Design review: a nanobody against a BolA/IbaG family protein

A loop methionine marks this site on the target, a BolA/IbaG family iron-sulfur metabolism protein from Gammaproteobacteria. In the starting model, a leucine and a phenylalanine of the nanobody both rest against it. Structures and binding verdicts here all come from computation, with no experiment behind them.

Target sequence: MNKEHIQTIIQNALSDARLEFIGDDCNLQLRIISDSFEGMPMVKRHKIILNMLSESFQSGELHALSLKTQTKAENS

Starting nanobody: QVQLQESGGGLVQPGGSLRLSCAASGTASLSVLVGWYRQAPGKERELVASIFNNDNTVYAESVEGRFTISRDNVKNTLYLQMNSLKPEDTAMYYCRDFKTGSWGQGTQVTVSS

Predicted complex (target, then binder):
Amino acid sequence: MNKEHIQTIIQNALSDARLEFIGDDCNLQLRIISDSFEGMPMVKRHKIILNMLSESFQSGELHALSLKTQTKAENS
Amino acid sequence: QVQLQESGGGLVQPGGSLRLSCAASGTASLSVLVGWYRQAPGKERELVASIFNNDNTVYAESVEGRFTISRDNVKNTLYLQMNSLKPEDTAMYYCRDFKTGSWGQGTQVTVSS
């Protein structure tokens, strides 16, 4: 898994996003902090992120993913 | 920096339809992810729908099946087709470019008999 590539995909859509990669390729948790999540319930935040990463799942770069999504205010 | 201009709002009866447009200004292109939000008086701004440059979409549950988001990447214009409108759809509607965080000025939609 190429962390820089995943970060580039997400930041190309959400330029303020800060990413934290936790765990390994088999048990990856991706924590994303972005104010773009304001006004979005968690289910919709996760659906948007998974849509960004659909090609990464198809290519096998990502196998499994757990998401944690927060705004900057939620992170404090 | 993208500047966004919404249009197409108005007064409509329940069950009616409206089509909102959002044009990106200058040489700016719509980014990978763009969408519509709305804000009713006394409420927080909420996501209505979003669309990727590959046409994948995400809708709020309250509008799914009634609203359709679309984009024209040649004209750099974002659309929201709003069918089966209800009084609870009354709000100021805003276009957003998620990469820049830019908002439009808003267009008022009022659903009232």
């Amino acid at each position: 898994m190429n962390k820089e590539h995943i970060q580039t995909i997400i930041q190309n859509a959400l330029s303020d996003a800060r990413l934290e990669f936790i765990g390994d390729d088999c048990n990856l948790q991706l924590r994303i902090i972005s104010d773009s999540f304001e006004g979005m319930p968690m289910v919709k935040r996760h659906k948007i992120i998974l849509n960004m990463l659909s090609e990464s799942f198809q290519s096998g770069e990502l196998h499994a993913l757990s998401l944690k999504t927060q705004t900057k205010a939620e992170n404090s | 920096q993208v500047q966004l201009q919404e249009s197409g709002g108005g007064l409509v009866q329940p069950g009616g339809s409206l089509r909102l447009s959002c044009a990106a200004s200058g040489t700016a292109s719509l980014s990978v992810l763009v969408g519509w939000y709305r804000q009713a008086p006394g409420k927080e701004r909420e996501l209505v729908a979003s669309i990727f440059n590959n046409d994948n979409t995400v809708y709020a549950e309250s509008v799914e099946g009634r609203f359709t988001i679309s984009r024209d990447n040649v004209k750099n214009t974002l659309y929201l087709q709003m069918n089966s409108l209800k009084p609870e759809d009354t709000a100021m509607y805003y276009c957003r470019d998620f990469k820049t965080g830019s908002w439009g000025q808003g267009t008022q939609v009022t659903v009232s008999s």

Numbering runs sequentially along each chain and follows no antibody scheme. Every mutation is in the binder, and each step is made on, and compared with, the current lead.

Step 1 makes V32A in CDR1 and V58D in CDR2. V32 touches target A13, and V58 lies against target K44, K47 and I48. Predicted status of the pair: affinity diminished versus the starting design. D58 forms salt bridges with both lysines but leaves I48, and A32 has no steady partner. Binder Y37 and R96 gain contacts, yet the new interactions apparently do not repay the lost nonpolar packing.

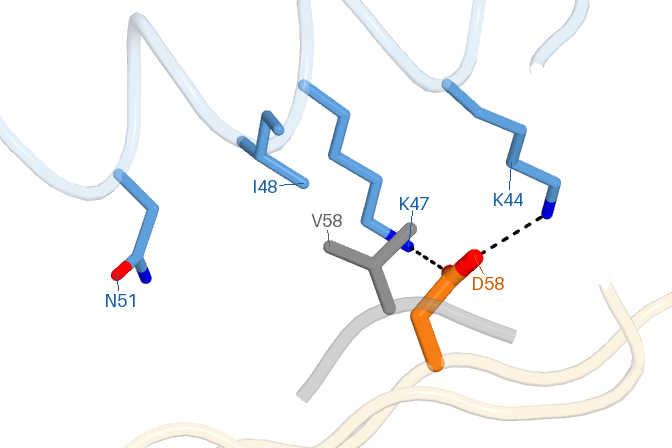
V58D beside target K44, K47 and I48, with the old side chain gray, the new one orange and target residues blue. Only one of the repeated predictions is pictured each time, with dashes for its possible hydrogen bonds; the text follows the consensus of the predictions, so the two can differ.

Step 2 combines V32M with F98H and K99L in CDR3. F98 nestles against target L14, S36 and M40, while K99 hydrogen bonds to target N12 and, through its backbone, A13 and S15. With these applied, binding is presumably much reduced. The model finds no reliable placement, possibly because polar histidine suits the leucine and methionine poorly.

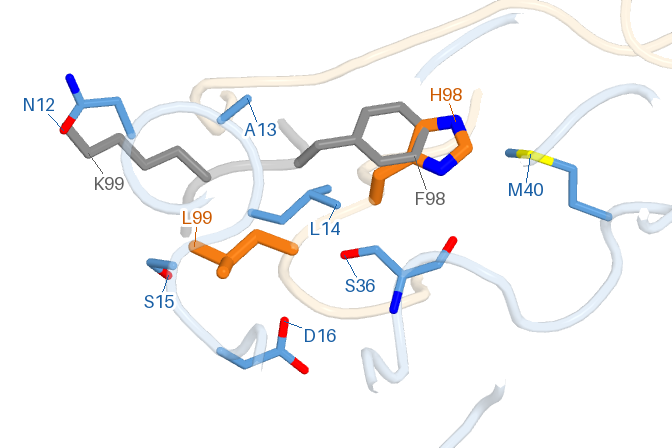
F98H and K99L with target N12, L14, S15 and M40.

Step 3 pairs F98H with V58A and Y59L. V58 covers target I48, and the Y59 backbone bonds to target K44. Against the current lead, this variant loses heavily on predicted affinity. Its pose is unresolved too, which makes the shared F98H a suspect without isolating it.

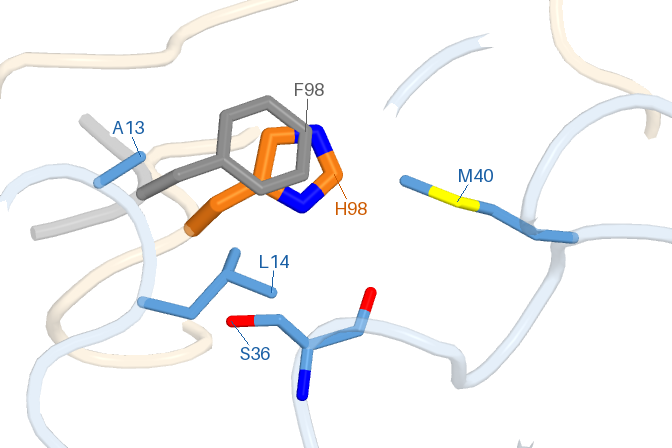
F98H among target A13, L14, S36 and M40.

Step 4 makes F52V and N56G in CDR2. F52 spans target I48, N51 and M52, while N56 only grazes N51. The computed verdict is beneficial, and this becomes the current lead. V52 keeps only the M52 contact, G56 still grazes N51, and binder L33 now reaches I48. The smaller residues may let the binder settle differently against the helix, though neither can be credited alone.

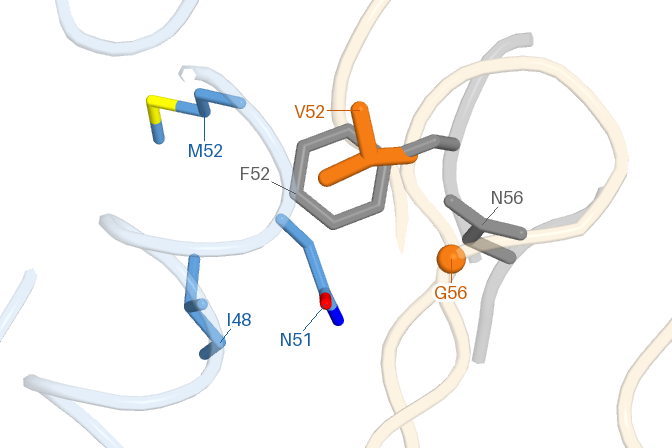
F52V and N56G facing target I48, N51 and M52.

Step 5 makes V32K, V52Y and K99L. V32 now skims target N12, V52 touches target M52, and K99 both packs against and bonds to N12. In this binder, the trio is predicted to boost binding, and it is carried forward. Y52 stays on M52, and K32 has no steady contact. L99 gives up the N12 bond but lies against target N12 and S15 with both backbone bonds intact, suggesting that the main chain does much of the work here.

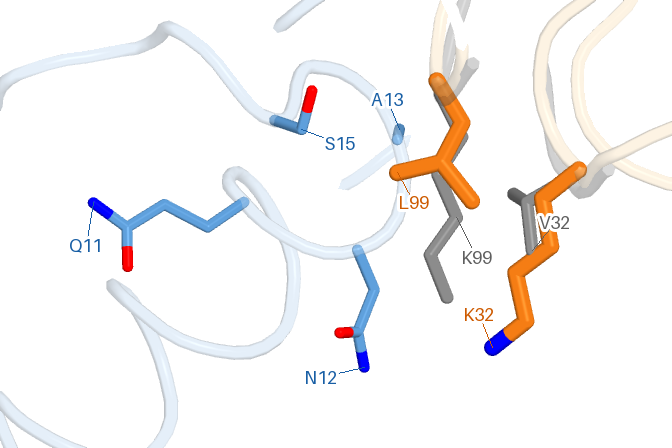
K99L and V32K near target N12, A13 and S15.

Step 6 makes L33I, S50D and Y59E. L33 sits against target L14 and I48, S50 brushes I48, and Y59 holds its backbone bond to target K44. The set appears to impair modelled binding severely. No dependable pose emerges, and a carboxylate beside nonpolar I48 is one plausible cost.

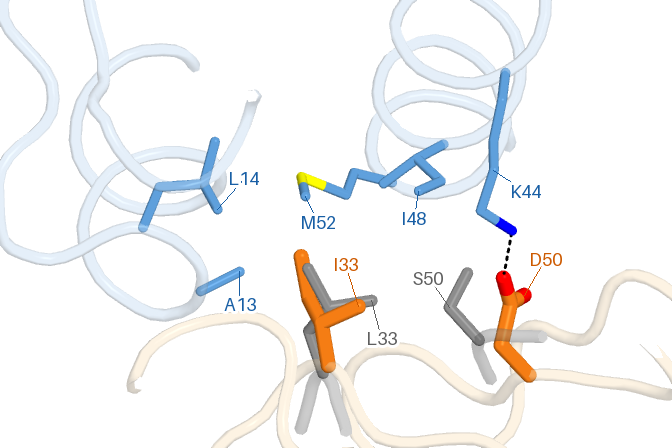
L33I and S50D with target L14, K44 and I48.

Step 7 makes L33K, R96Y and F98N. L33 and F98 share target L14, while R96 lightly touches target S36. Status of this set: predicted affinity greatly diminished. The binder cannot be placed with confidence, probably because two hydrophobic contact residues turn polar at once.

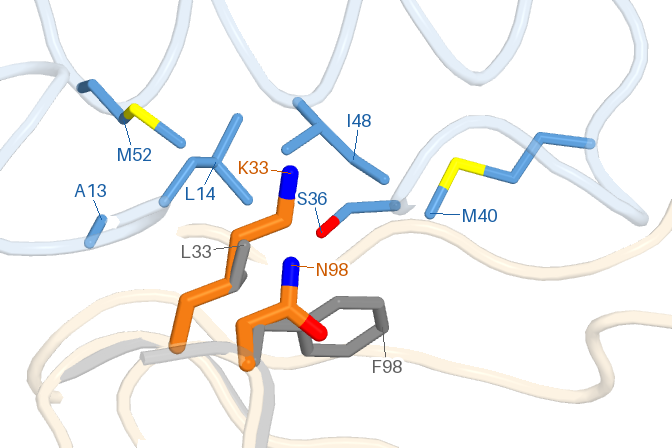
F98N and L33K, laid onto the earlier pose, with target L14, M40 and I48.

Step 8 makes T57D, Y59E and L99I. T57 skims target N51, Y59 bonds to target K44, and L99 lines target N12 and S15. With these applied, binding is expected to fall sharply. There is no trustworthy pose to explain why, but adding acids near the target's lysines is evidently not enough.

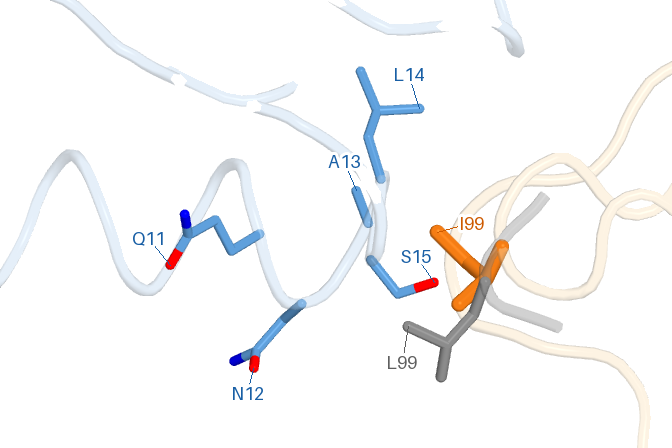
L99I alongside target N12, A13 and S15.

Step 9 makes Y52F and G56F, at residues that rest on target M52 and graze target N51, respectively. Against the current lead, the variant loses badly on computed affinity. F52 spreads over target I48, N51 and M52, and F56 meets N51. However, binder L33 loses target L14 and binder V58 loses target K47, so the added bulk may disturb the neighboring fit.

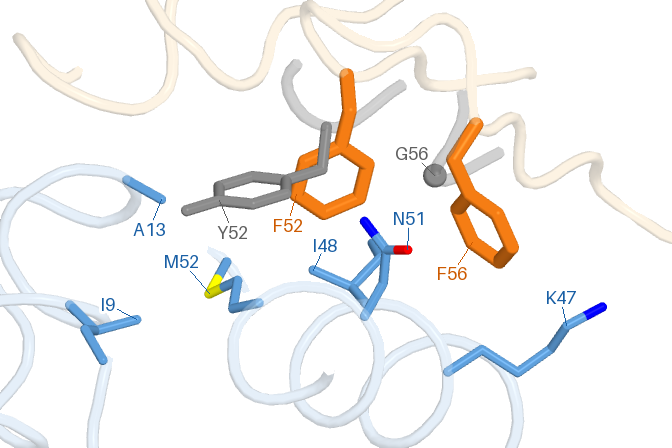
Y52F and G56F with target K47, I48, N51 and M52.

Step 10 makes G56L, F98M and L99V, changing residues beside target N51, M40 and N12, respectively. The predicted verdict is strongly detrimental, and the complex has no settled geometry. All the replacements are nonpolar, which hints that shape matters as well as hydrophobicity.

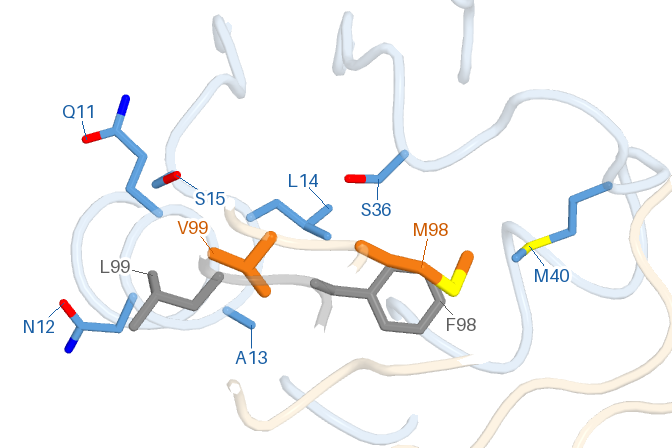
L99V and F98M near target N12, L14, S15 and M40.

Step 11 makes Y52W, V58S and F98K, at residues whose target partners include M52, I48 and L14, respectively. In this binder, the mutations greatly reduce predicted binding and leave the pose uncertain. A charge at 98 and a small polar group at 58 would likely match those nonpolar partners poorly.

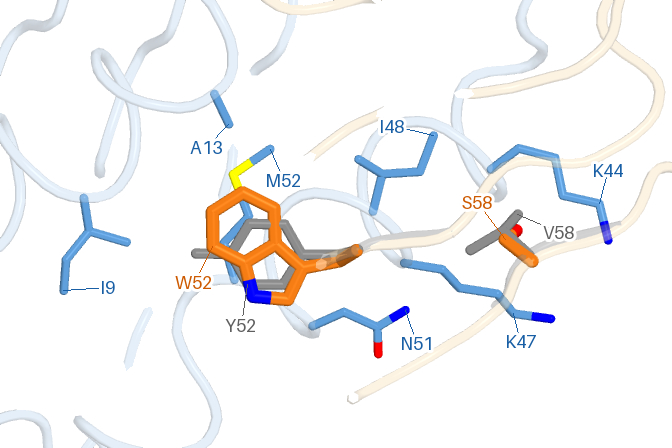
V58S and Y52W, laid onto the earlier pose, with target K44, I48 and M52.

Step 12 makes S50T, Y52R and Y59V. The old residues brush target I48, lean on target M52 and bond to target K44. The combination appears to impair computed binding greatly. Without a credible pose the cause stays open, although arginine may be an awkward neighbor for the methionine.

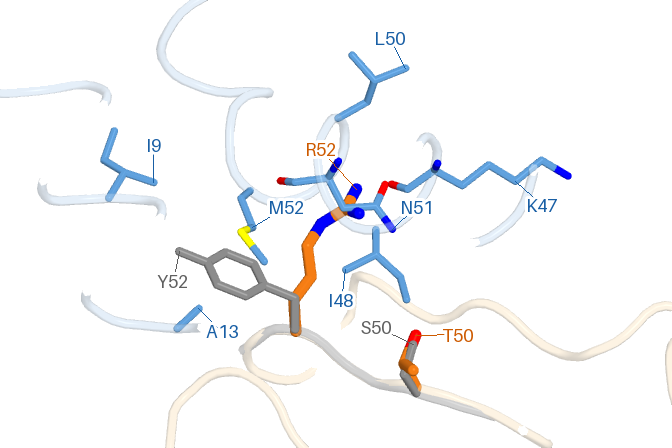
Y52R and S50T, laid onto the earlier pose, near target I48, N51 and M52.

Step 13 makes G56N, Y59F and F98I. G56 lies by target N51, Y59 bonds to target K44, and F98 covers target L14, S36 and M40. Modelled status: affinity far below the current lead, with no reliable placement. Since the starting design docks with N56, suspicion falls more on the lost ring at 98 or the lost hydroxyl at 59.

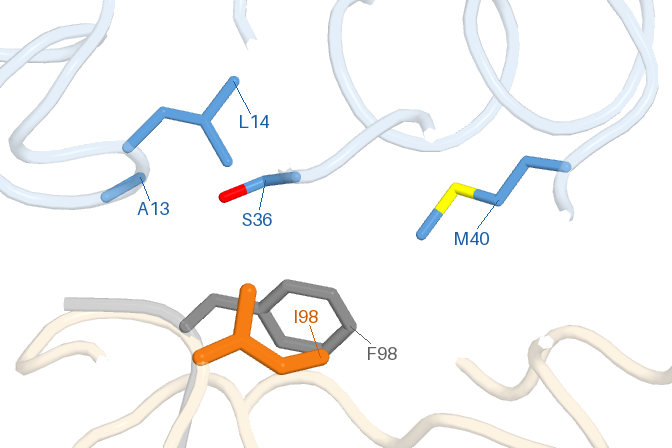
F98I among target A13, L14, S36 and M40.

Step 14 makes T57I, R96K and L99I. T57 and R96 only skim target N51 and S36, whereas the L99 backbone bonds to target A13 and S15. With these applied, predicted binding is much reduced. I57 and K96 remain marginal. I99 touches target N12 and A13, and binder Y52 also reaches A13, but the backbone bond to A13 is gone. Isoleucine branches close to the main chain and may distort that pairing.

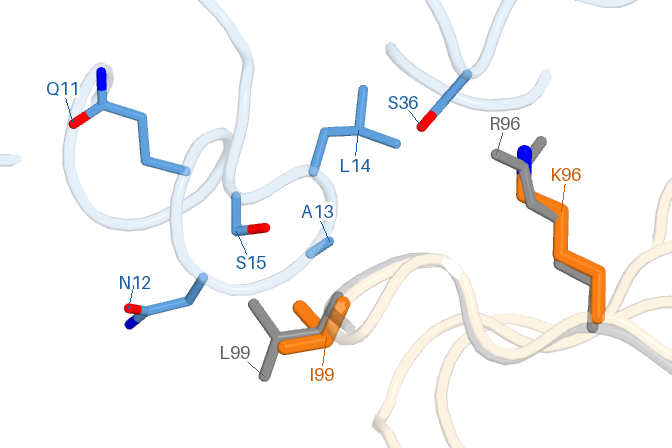
L99I and R96K with target N12, A13, S15 and S36.

Step 15 makes N53T, L99K and G101N. Only L99 has steady target partners, namely N12, A13 and S15. Against the current lead, this variant wins on predicted affinity and takes its place. K99 retains both backbone bonds and hydrogen bonds to target N12, including its backbone, while binder L33 leaves target L14. The restored lysine is the likeliest contributor, though T53 and N101, still without steady contacts, could act indirectly.

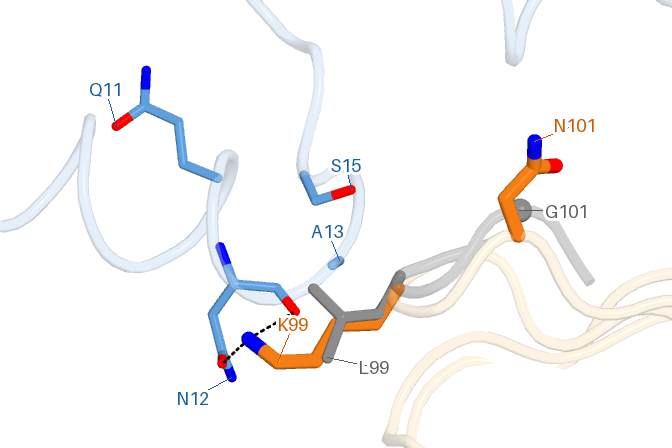
L99K and G101N near target N12, A13 and S15.

Step 16 makes Y52H and Y59Q, where the tyrosines contact target M52 and K44, respectively. The computed verdict is detrimental. Q59 preserves the backbone bond, but H52 scarcely reaches M52. Binder N54 gains a bond to the target N51 backbone, while binder K99 loses its bonds to target N12. The losses plausibly outweigh that gain.

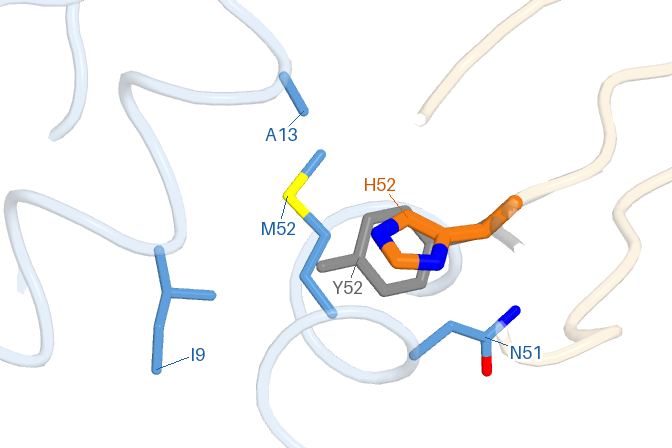
Y52H with target I9, A13, N51 and M52.

Step 17 makes S50G, Y59Q and F98M, at residues next to target I48, K44 and M40, respectively. The set appears to impair predicted binding severely, and no convincing pose remains. As in step 10, flexible methionine may be a poor substitute for a flat ring.

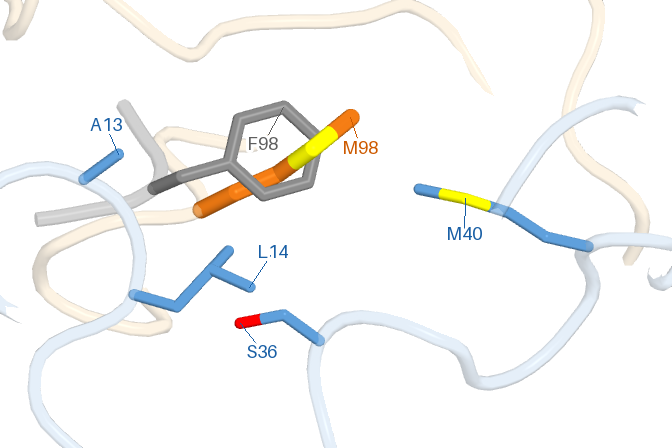
F98M among target A13, L14, S36 and M40.

Step 18 makes G56D and R96P, at residues in slight contact with target N51 and S36. Status of the pair: computed affinity greatly diminished. D56 forms a salt bridge with target K47, but in a different pose, and P96 has no steady contact. Losing glycine's freedom or imposing proline's rigidity may reshape the binding loops.

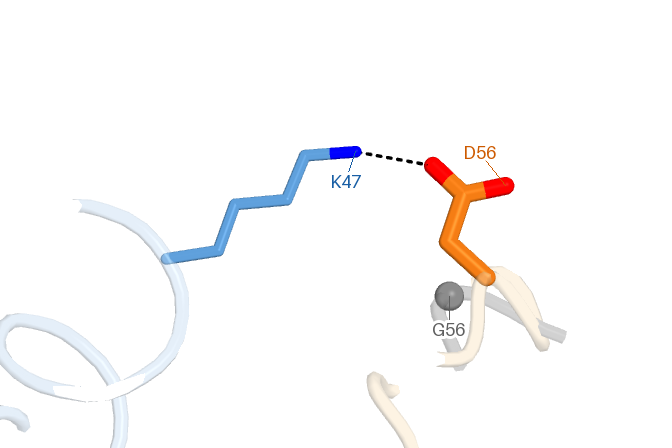
G56D and target K47, with the old binder laid onto the new pose.

Step 19 makes K32P and Y52N. K32 at most grazes target N12, and Y52 rests on target M52. With both applied, binding is expected to be much weaker. P32 now presses against N12, while N52 only skims target N51 and M52. Lost packing on the methionine is a likely cost, and proline may also strain CDR1.

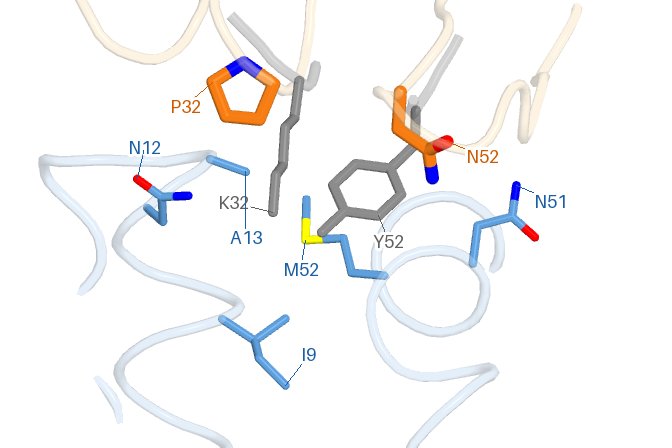
Y52N and K32P near target N12, N51 and M52.

The best design overall comes from step 15. It carries V32K, F52Y, N53T, N56G and G101N, with lysine back at 99. Its interface is modelled with confidence, and it is predicted to bind far better than the start.

Final nanobody: QVQLQESGGGLVQPGGSLRLSCAASGTASLSKLVGWYRQAPGKERELVASIYTNDGTVYAESVEGRFTISRDNVKNTLYLQMNSLKPEDTAMYYCRDFKTNSWGQGTQVTVSS

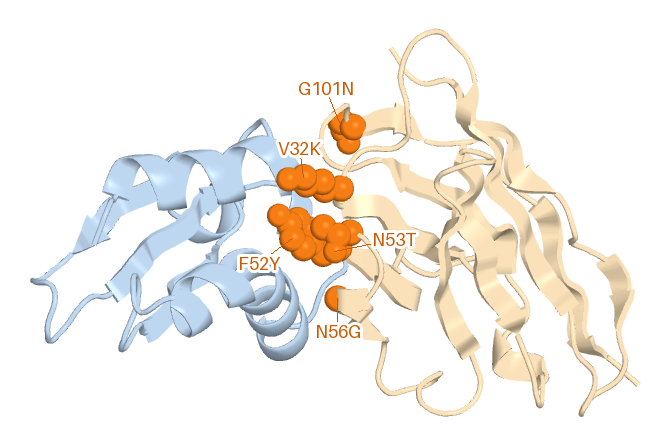
The whole final complex, with the target pale blue, the binder pale orange and side chains that differ from the start as orange spheres.

The predictions favor a nonpolar center, with binder F98 on target L14, S36 and M40, binder L33 on target A13 and I48, and binder V58 along target K44, K47 and I48. Every variant lacking F98 fares far worse, although none changes it alone. Position 52 should pack against target M52, as tyrosine and valine do, and glycine is the favored choice at 56.

Around that center, the models favor backbone hydrogen bonds from binder L47 to target G39, binder Y59 to target K44, and binder K99 to target A13 and S15. L47 also covers target M40, and binder E61 forms a salt bridge with target K44. Position 99 accepts leucine, but lysine adds bonds to target N12. Because mutations always come in groups, the warnings are inferences: avoid isoleucine or valine at 99, bulk at 56, replacements for S50, Y59 or R96, and trading nonpolar packing for charge, even where a salt bridge forms.